A proline at the start of a helix marked the site addressed on the target, a bacterial NIPSNAP domain-containing protein. Its nonpolar ring lay on a largely helical surface rich in glutamines and charged side chains. The binder was a nanobody of 116 residues.

Target sequence: MITVVRTFDVQHGKLQEAIAWATKMAAYQKETGSPSQPSVVRNINGAIDQLYYVVNWESLAIWEEWIKKGRQDPQLQQLLAERDTVFVAETVNLYETVG

Starting nanobody: EVQLVESGGGQVETGGSLRLSCQASGSVSSIDSMAWFRQRPGKEREFVATILVAGGAATYGSSVKGRFTISRDNAKSTVYLQMNSLKPEDTAVYYCYALGRGIKSWGQGTQVTVSS

Computed backbone of the complex, before any changes:
């Protein structure tokens, strides 16, 4: 199992817009991607303008195939363009389940 | 790297039409999609339309669907926004956006003003 964690740095003052975007992305992904519900959490201590978007994938290959298909889906391209109006940075980390 | 230049903005009466253009230059082969956004006075930047480079499939924001049409000339790396049946609430700065592998580029914007 591969856990993909996206860490977003939110533009100051745009946390509610960021949560709204993440809600739309989670709904899209539930319909088109992993069977598990995306987890959307915010940092409440330290870096308070950060949002974490966490998805479990059965394998890296399945995650990569979903990404590739998204390049040909205008709905995903719209969501990705909207992301860039509310966040200043994104970091993507991939974790393998070991326990 | 991609540079985007918008043109075609201006002033028009309610019910009128305008056509915006956005020409892309630089690493244009890396672009997956091009889009229009707008920022109305005192509002956040909002989605207007997007078009895929491959195949030309498009989506629209609900407030413009049926009135605006996005299209693309692949040979010129140019995207267009045909805006019909314009309303005062369409008054905004319109921004072109290009998204691809290693590409996130905004244009400088073009003003559209719709008078009563």
């Amino acid at each position: 199992m591969i856990t993909v964690v996206r860490t977003f740095d939110v533009q100051h003052g745009k946390l509610q817009e960021a949560i709204a975007w993440a809600t739309k992305m989670a709904a899209y992904q539930k319909e088109t991607g992993s069977p598990s519900q995306p987890s959307v959490v915010r940092n409440i201590n330290g870096a308070i303008d950060q949002l974490y978007y966490v998805v479990n994938w059965e394998s890296l290959a399945i995650w990569e195939e979903w990404i590739k298909k998204g390049r040909q889906d205008p709905q995903l391209q719209q969501l990705l363009a909207e992301r860039d109006t509310v966040f200043v940075a994104e970091t993507v980390n991939l974790y393998e389940t070991v326990g | 790297e991609v540079q985007l230049v918008e043109s075609g903005g201006g002033q028009v009466e309610t019910g009128g039409s305008l056509r915006l253009s956005c020409q892309a230059s630089g690493s244009v082969s890396s672009i997956d999609s091009m889009a229009w956004f707008r920022q109305r006075p005192g509002k956040e930047r909002e989605f207007v339309a997007t078009i895929l480079v491959a195949g030309g499939a498009a989506t629209y924001g609900s407030s413009v669907k049926g009135r605006f049409t996005i299209s693309r000339d692949n040979a010129k790396s140019t995207v267009y926004l045909q805006m019909n049946s314009l309303k005062p609430e369409d008054t905004a700065v319109y921004y072109c956006y290009a998204l691809g592998r290693g590409i996130k580029s905004w244009g400088q914007g073009t003003q559209v003003t719709v008078s009563s």

All structures and outcomes were computed rather than measured, with each mutation judged by how a predictive model rated the resulting interface. Residues were numbered sequentially along each chain, without an antibody numbering scheme.

In the starting model, the binder's CDR2 residues L52, A57 and T59 surrounded that proline, P74, while S33 and T59 formed hydrogen bonds to the target's Q77 and Q78, respectively. The binder's F37, F47, Y97, L99 and W106 covered the helix from Q78 to T85. At the margins, its E44 and K104 formed salt bridges with the target's K14 and D84. In each round, a script mutated the best sequence so far, termed the working design.

In round 1, introducing A57->G and R101->E was predicted to improve binding. In CDR3, R101 had rested against the target's R71, bringing two positive charges together. Glutamate only grazed R71 in this model, but presumably relieved the repulsion. In CDR2, glycine gave up most of alanine's contact with the target's P74. The gain could not be assigned to either mutation alone, and both entered the working design.

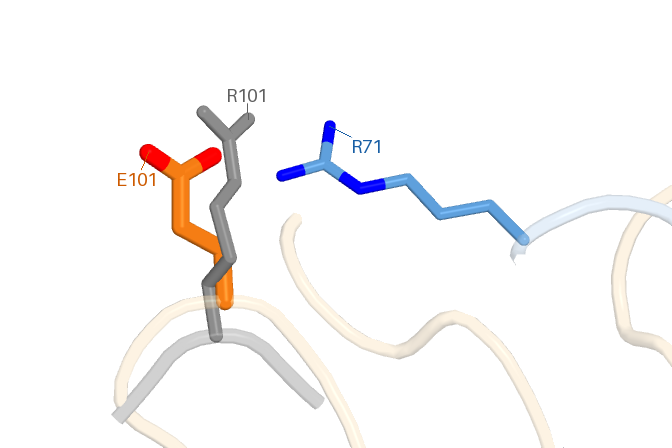
R101->E beside the target's R71, with the old side chain in gray, the new one in orange and the target residue in blue. Dashes in these pictures mark polar contacts in a single prediction; only those that persist from model to model count as bonds in the text.

Predicted binding under D32->N, in round 2, was impaired. In the working design, this CDR1 aspartate lay against the target's R71 and formed a salt bridge with it. Asparagine, similar in size but neutral, kept the packing and lost the ionic pair, which suggested that the charge itself mattered. D32 was retained.

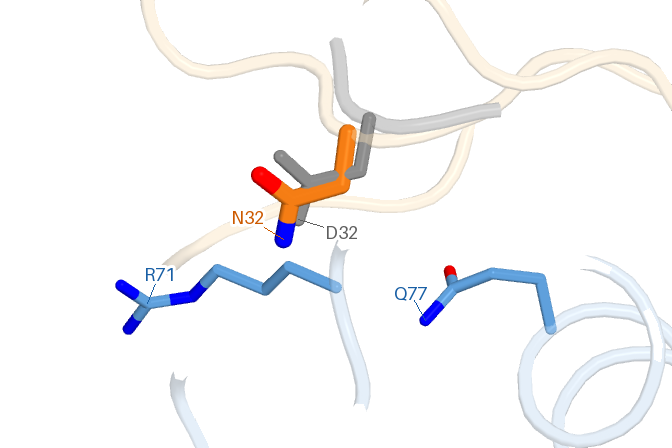
D32->N with the target's R71 and Q77.

With L52->V in round 3, the modelled hold on the target tightened. Valine met the same target residues as leucine: Q72, P74 and Q77. Nearby, the binder's T50 shifted its packing from the target's Q78 to Q77, and the binder's A54 came to rest on Q72. The shorter nonpolar side chain may have let CDR2 settle more comfortably around the proline. V52 was carried forward.

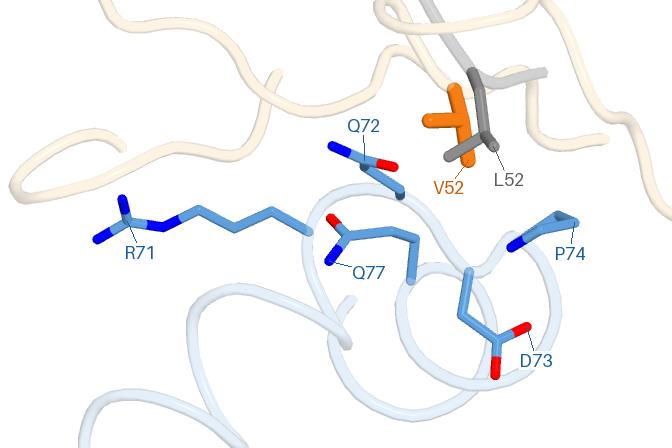
L52->V among the target's Q72, P74 and Q77.

When S33->N and G57->N were introduced in round 4, binding was predicted to weaken greatly. N33 still touched the target's Q77 but lacked serine's hydrogen bond, while N57 added packing against the target's P74. The binder's T50 returned to Q78, and its A54 lost the packing on Q72. Either the missing bond or the added bulk could have been responsible, and neither mutation was kept.

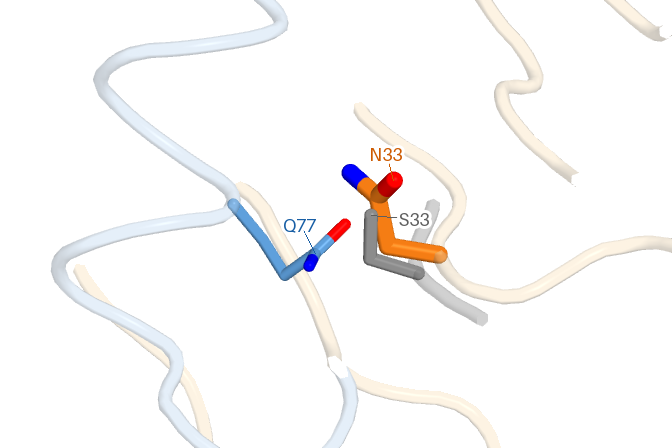
S33->N beside the target's Q77.

In round 5, computed binding under L99->T was severely impaired. The CDR3 leucine had lain against the target's L80, one of the few hydrophobic side chains in the site, whereas the shorter, more polar threonine merely brushed the target's Q77. Salt bridges then present in the working design, from its E101 to the target's R71 and from its K104 to the target's E90, also disappeared. The leucine pairing may therefore have helped to position the whole loop, and L99 stayed.

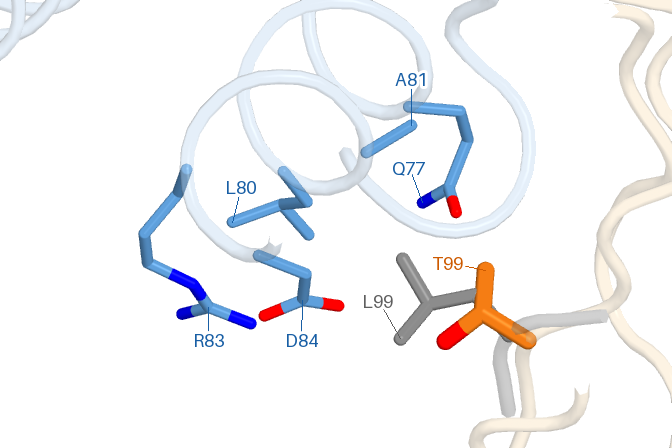
L99->T with the target's Q77, L80 and neighbouring helix residues.

With S33->T and V52->Q in round 6, the predicted hold loosened sharply. S33 had formed a hydrogen bond with the target's Q77, and V52 had fitted against Q72, P74 and Q77. The variant could not be placed reliably on the target, so its contacts were unknown. An extra methyl group beside the hydrogen bond and a longer, polar side chain beside the proline were both plausible liabilities. The pair was discarded.

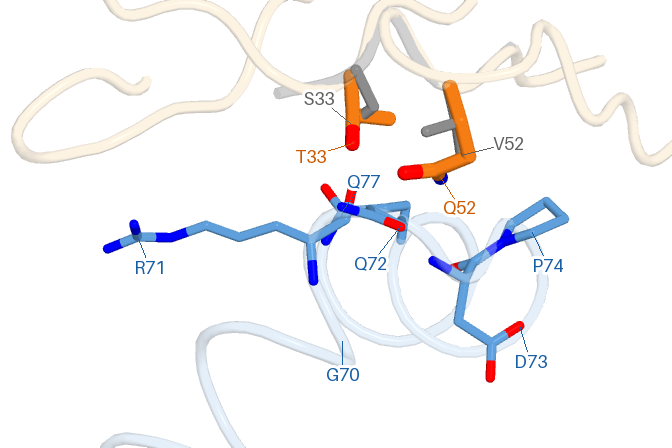
V52->Q and S33->T laid onto the earlier design's pose, near the target's Q72, P74 and Q77.

Introducing M34->V and V53->I in round 7 was predicted to strengthen binding. Neither binder position made consistent contact with the target before or after. Elsewhere, V52 lost its packing on the target's Q77, A54 its packing on the target's Q72, and K104 its salt bridge to the target's E90. The contacts thus did not explain the gain, although an indirect effect on the shapes of CDR1 and CDR2 was possible. Both mutations joined the working design.

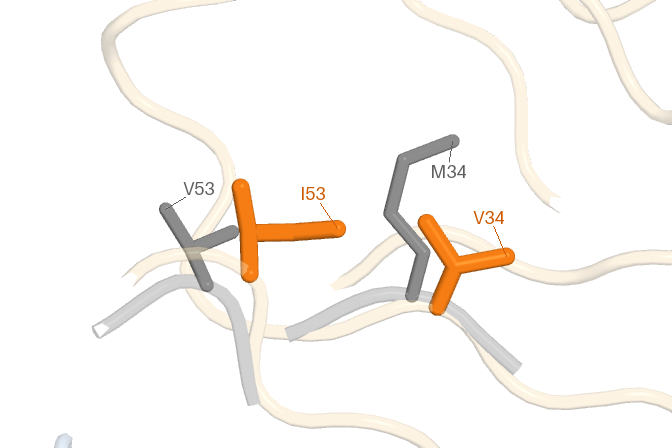
M34->V and V53->I, with no target residue close enough to be drawn.

Modelled binding under V52->Y, in round 8, was greatly impaired. Valine had sat against the target's Q72 and P74, and with tyrosine no dependable arrangement of the complex emerged. Given the earlier preference for valine over leucine, the likeliest reading was that this position had too little room for an aromatic ring. V52 remained.

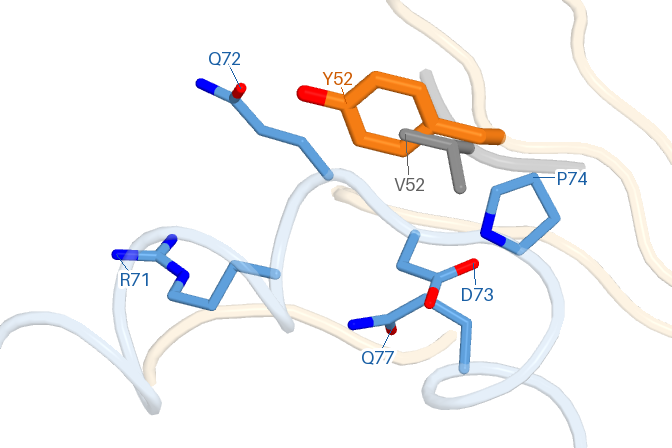
V52->Y with the target's R71 to P74 and Q77.

With Y97->S in round 9, the computed hold on the target loosened. The CDR3 tyrosine had packed against the target's A81 and D84 and formed a hydrogen bond to D84. Serine also carries a hydroxyl group, but it made no lasting contact, apparently lacking both the reach and the surface of the ring. The working design kept Y97.

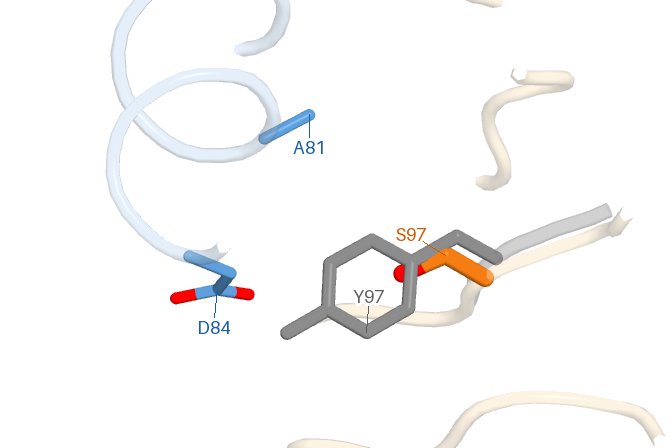
Y97->S opposite the target's A81 and D84.

When A35->G and T50->S were introduced in round 10, binding was expected to weaken markedly. The binder's A35 had only skimmed the target's A81, while its T50 had leaned on the target's Q78. Each mutation removed a methyl group, which might have left gaps or made the binding face more flexible, but the variant's placement was too uncertain to tell. Neither was adopted.

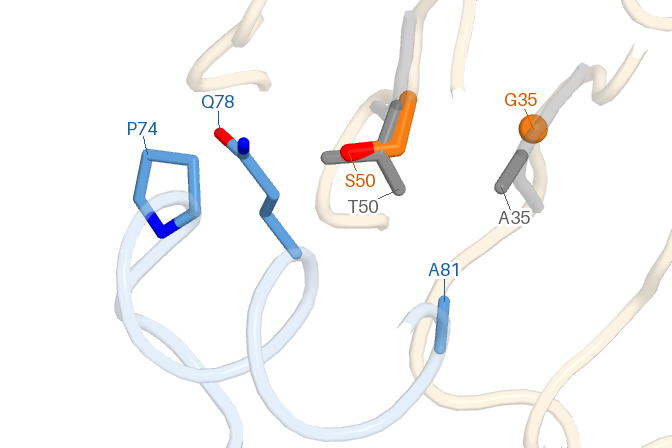
T50->S and A35->G laid onto the earlier design's pose, with the target's P74, Q78 and A81.

In round 11, predicted binding under A54->Q was essentially preserved. Alanine at this CDR2 position made only glancing contact with the target's Q72, and the longer glutamine did no more, as might be expected at the rim of an interface. With no clear gain, A54 was left in place.

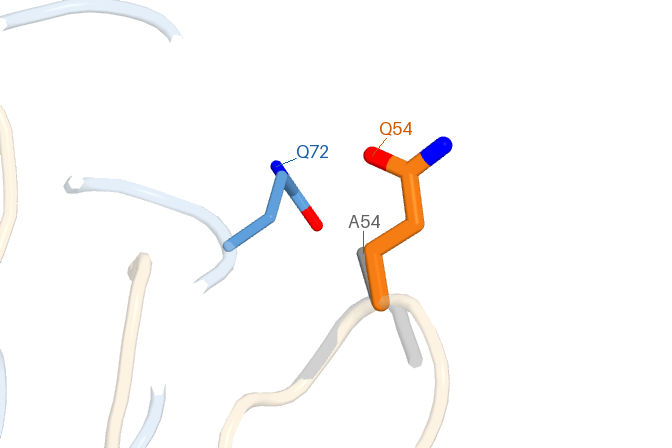
A54->Q beside the target's Q72.

With A54->H in round 12, the modelled hold was about unchanged. The faint contact with the target's Q72 became a hydrogen bond involving the backbone. Such a bond at an exposed edge may do little more than replace one to water, which would fit the similar outcomes for alanine, glutamine and histidine. The mutation was not carried forward.

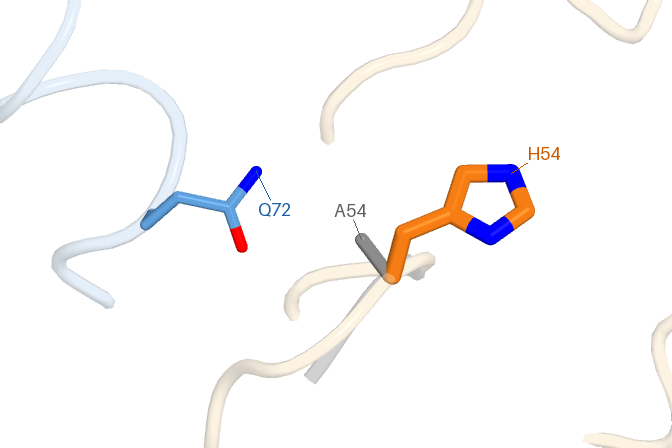
A54->H beside the target's Q72.

Introducing G57->L and E101->G in round 13 was predicted to weaken binding substantially. The binder's G57 had scarcely reached the target's P74, and its E101 had formed a salt bridge with the target's R71. The variant gave no trustworthy model of the complex. Glycine necessarily removed the negative charge, and leucine may have crowded the proline, but these effects could not be separated. Both mutations were rejected.

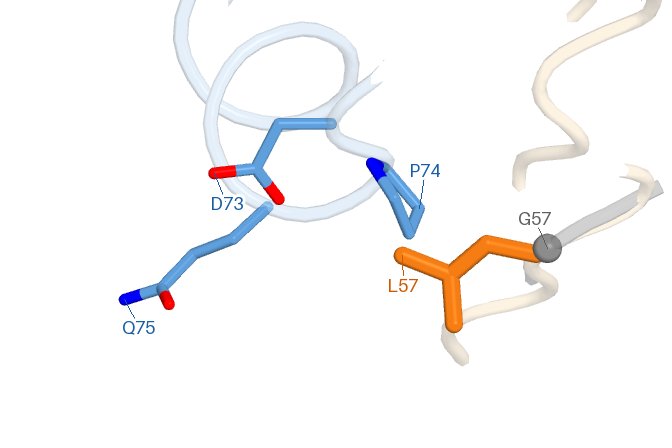
G57->L laid onto the earlier design's pose, near the target's D73, P74 and Q75.

Computed binding under V52->L and G57->A, in round 14, was impaired. Both mutations restored starting residues. Leucine added the target's D73 and Q77 to valine's contacts with Q72 and P74, alanine again pressed on P74, and the binder's K104 regained its salt bridge with the target's E90. More extensive contact thus accompanied a poorer prediction, perhaps because CDR2 seated better with smaller side chains. V52 and G57 were retained.

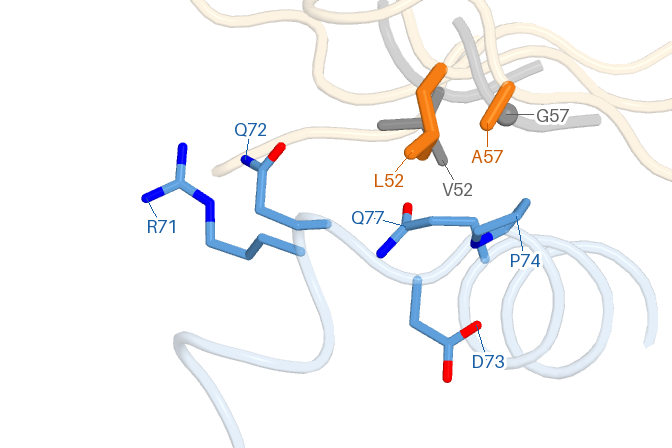
V52->L and G57->A with the target's R71 to P74 and Q77.

With G57->I and A58->W in round 15, the predicted hold loosened greatly. Both small CDR2 residues had made only marginal contact with the target's P74, and the bulkier variant had no well-defined position on the target. The large side chains may have obstructed the approach to the proline or distorted the loop. The working design was left as it was.

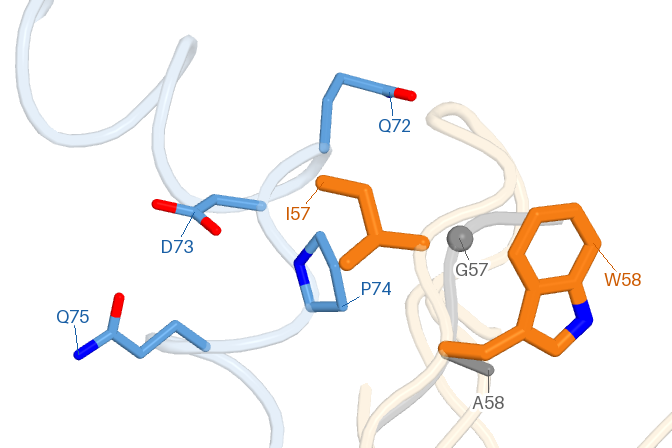
G57->I and A58->W laid onto the earlier design's pose, beside the target's Q72 to Q75.

When V52->Y and G55->Y were introduced in round 16, binding was predicted to be far weaker. V52 had rested on the target's Q72 and P74, and G55 had just reached Q72, but no reliable contacts could be read for the tyrosines. Since V52->Y alone had already produced a large predicted loss, the result said little about binder position 55. Neither mutation was kept.

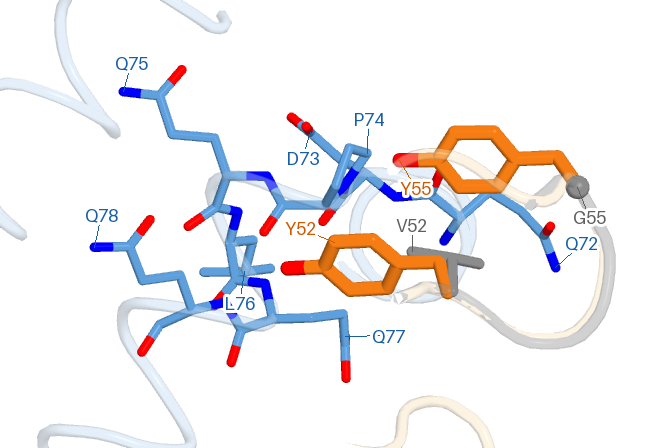
V52->Y and G55->Y laid onto the earlier design's pose, along the target's Q72 to Q78.

The best design overall was the one reached in round 7, carrying M34->V, L52->V, V53->I, A57->G and R101->E. It was predicted to bind far better than the starting nanobody, although its interface was modelled with only moderate confidence.

Final sequence: EVQLVESGGGQVETGGSLRLSCQASGSVSSIDSVAWFRQRPGKEREFVATIVIAGGGATYGSSVKGRFTISRDNAKSTVYLQMNSLKPEDTAVYYCYALGEGIKSWGQGTQVTVSS

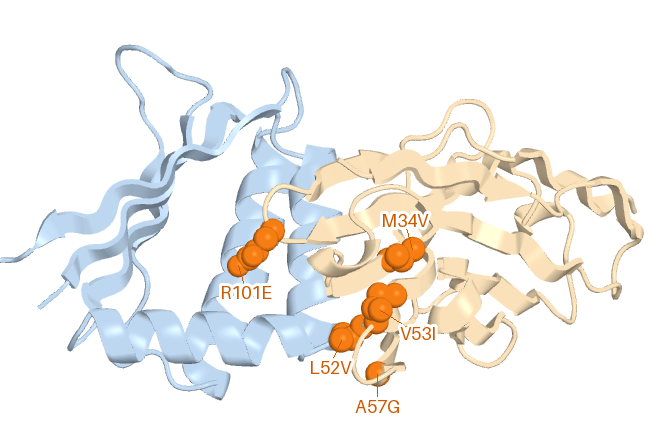
The final complex, with the target in pale blue, the binder in pale orange and the side chains that differ from the start as orange spheres.

Taken together, the predictions favored a binder with substantial side chains along the target's helix: a leucine at 99 against the target's L80 and A81, and a tyrosine at 97 reaching A81 and D84. Near the target's R71 they favored negative charge, shown directly for the binder's D32 and only in paired mutations for E101. Around the target's P74 they favored a compact CDR2, with nonpolar valine at 52 and probably glycine at 57, though the latter was never varied alone. Support for the binder's S33, hydrogen-bonded to Q77, for A35 and T50 facing the helix, and for V34 and I53 outside the contact surface likewise came only from pairs. The binder's F37, E44, F47, T59, K104 and W106 completed the interface but went untested, while position 54 tolerated both substitutions tried. The changes to avoid, on these predictions, were bulk beside the proline, loss of negative charge near the arginine, and short polar replacements for the leucine and tyrosine covering the helix.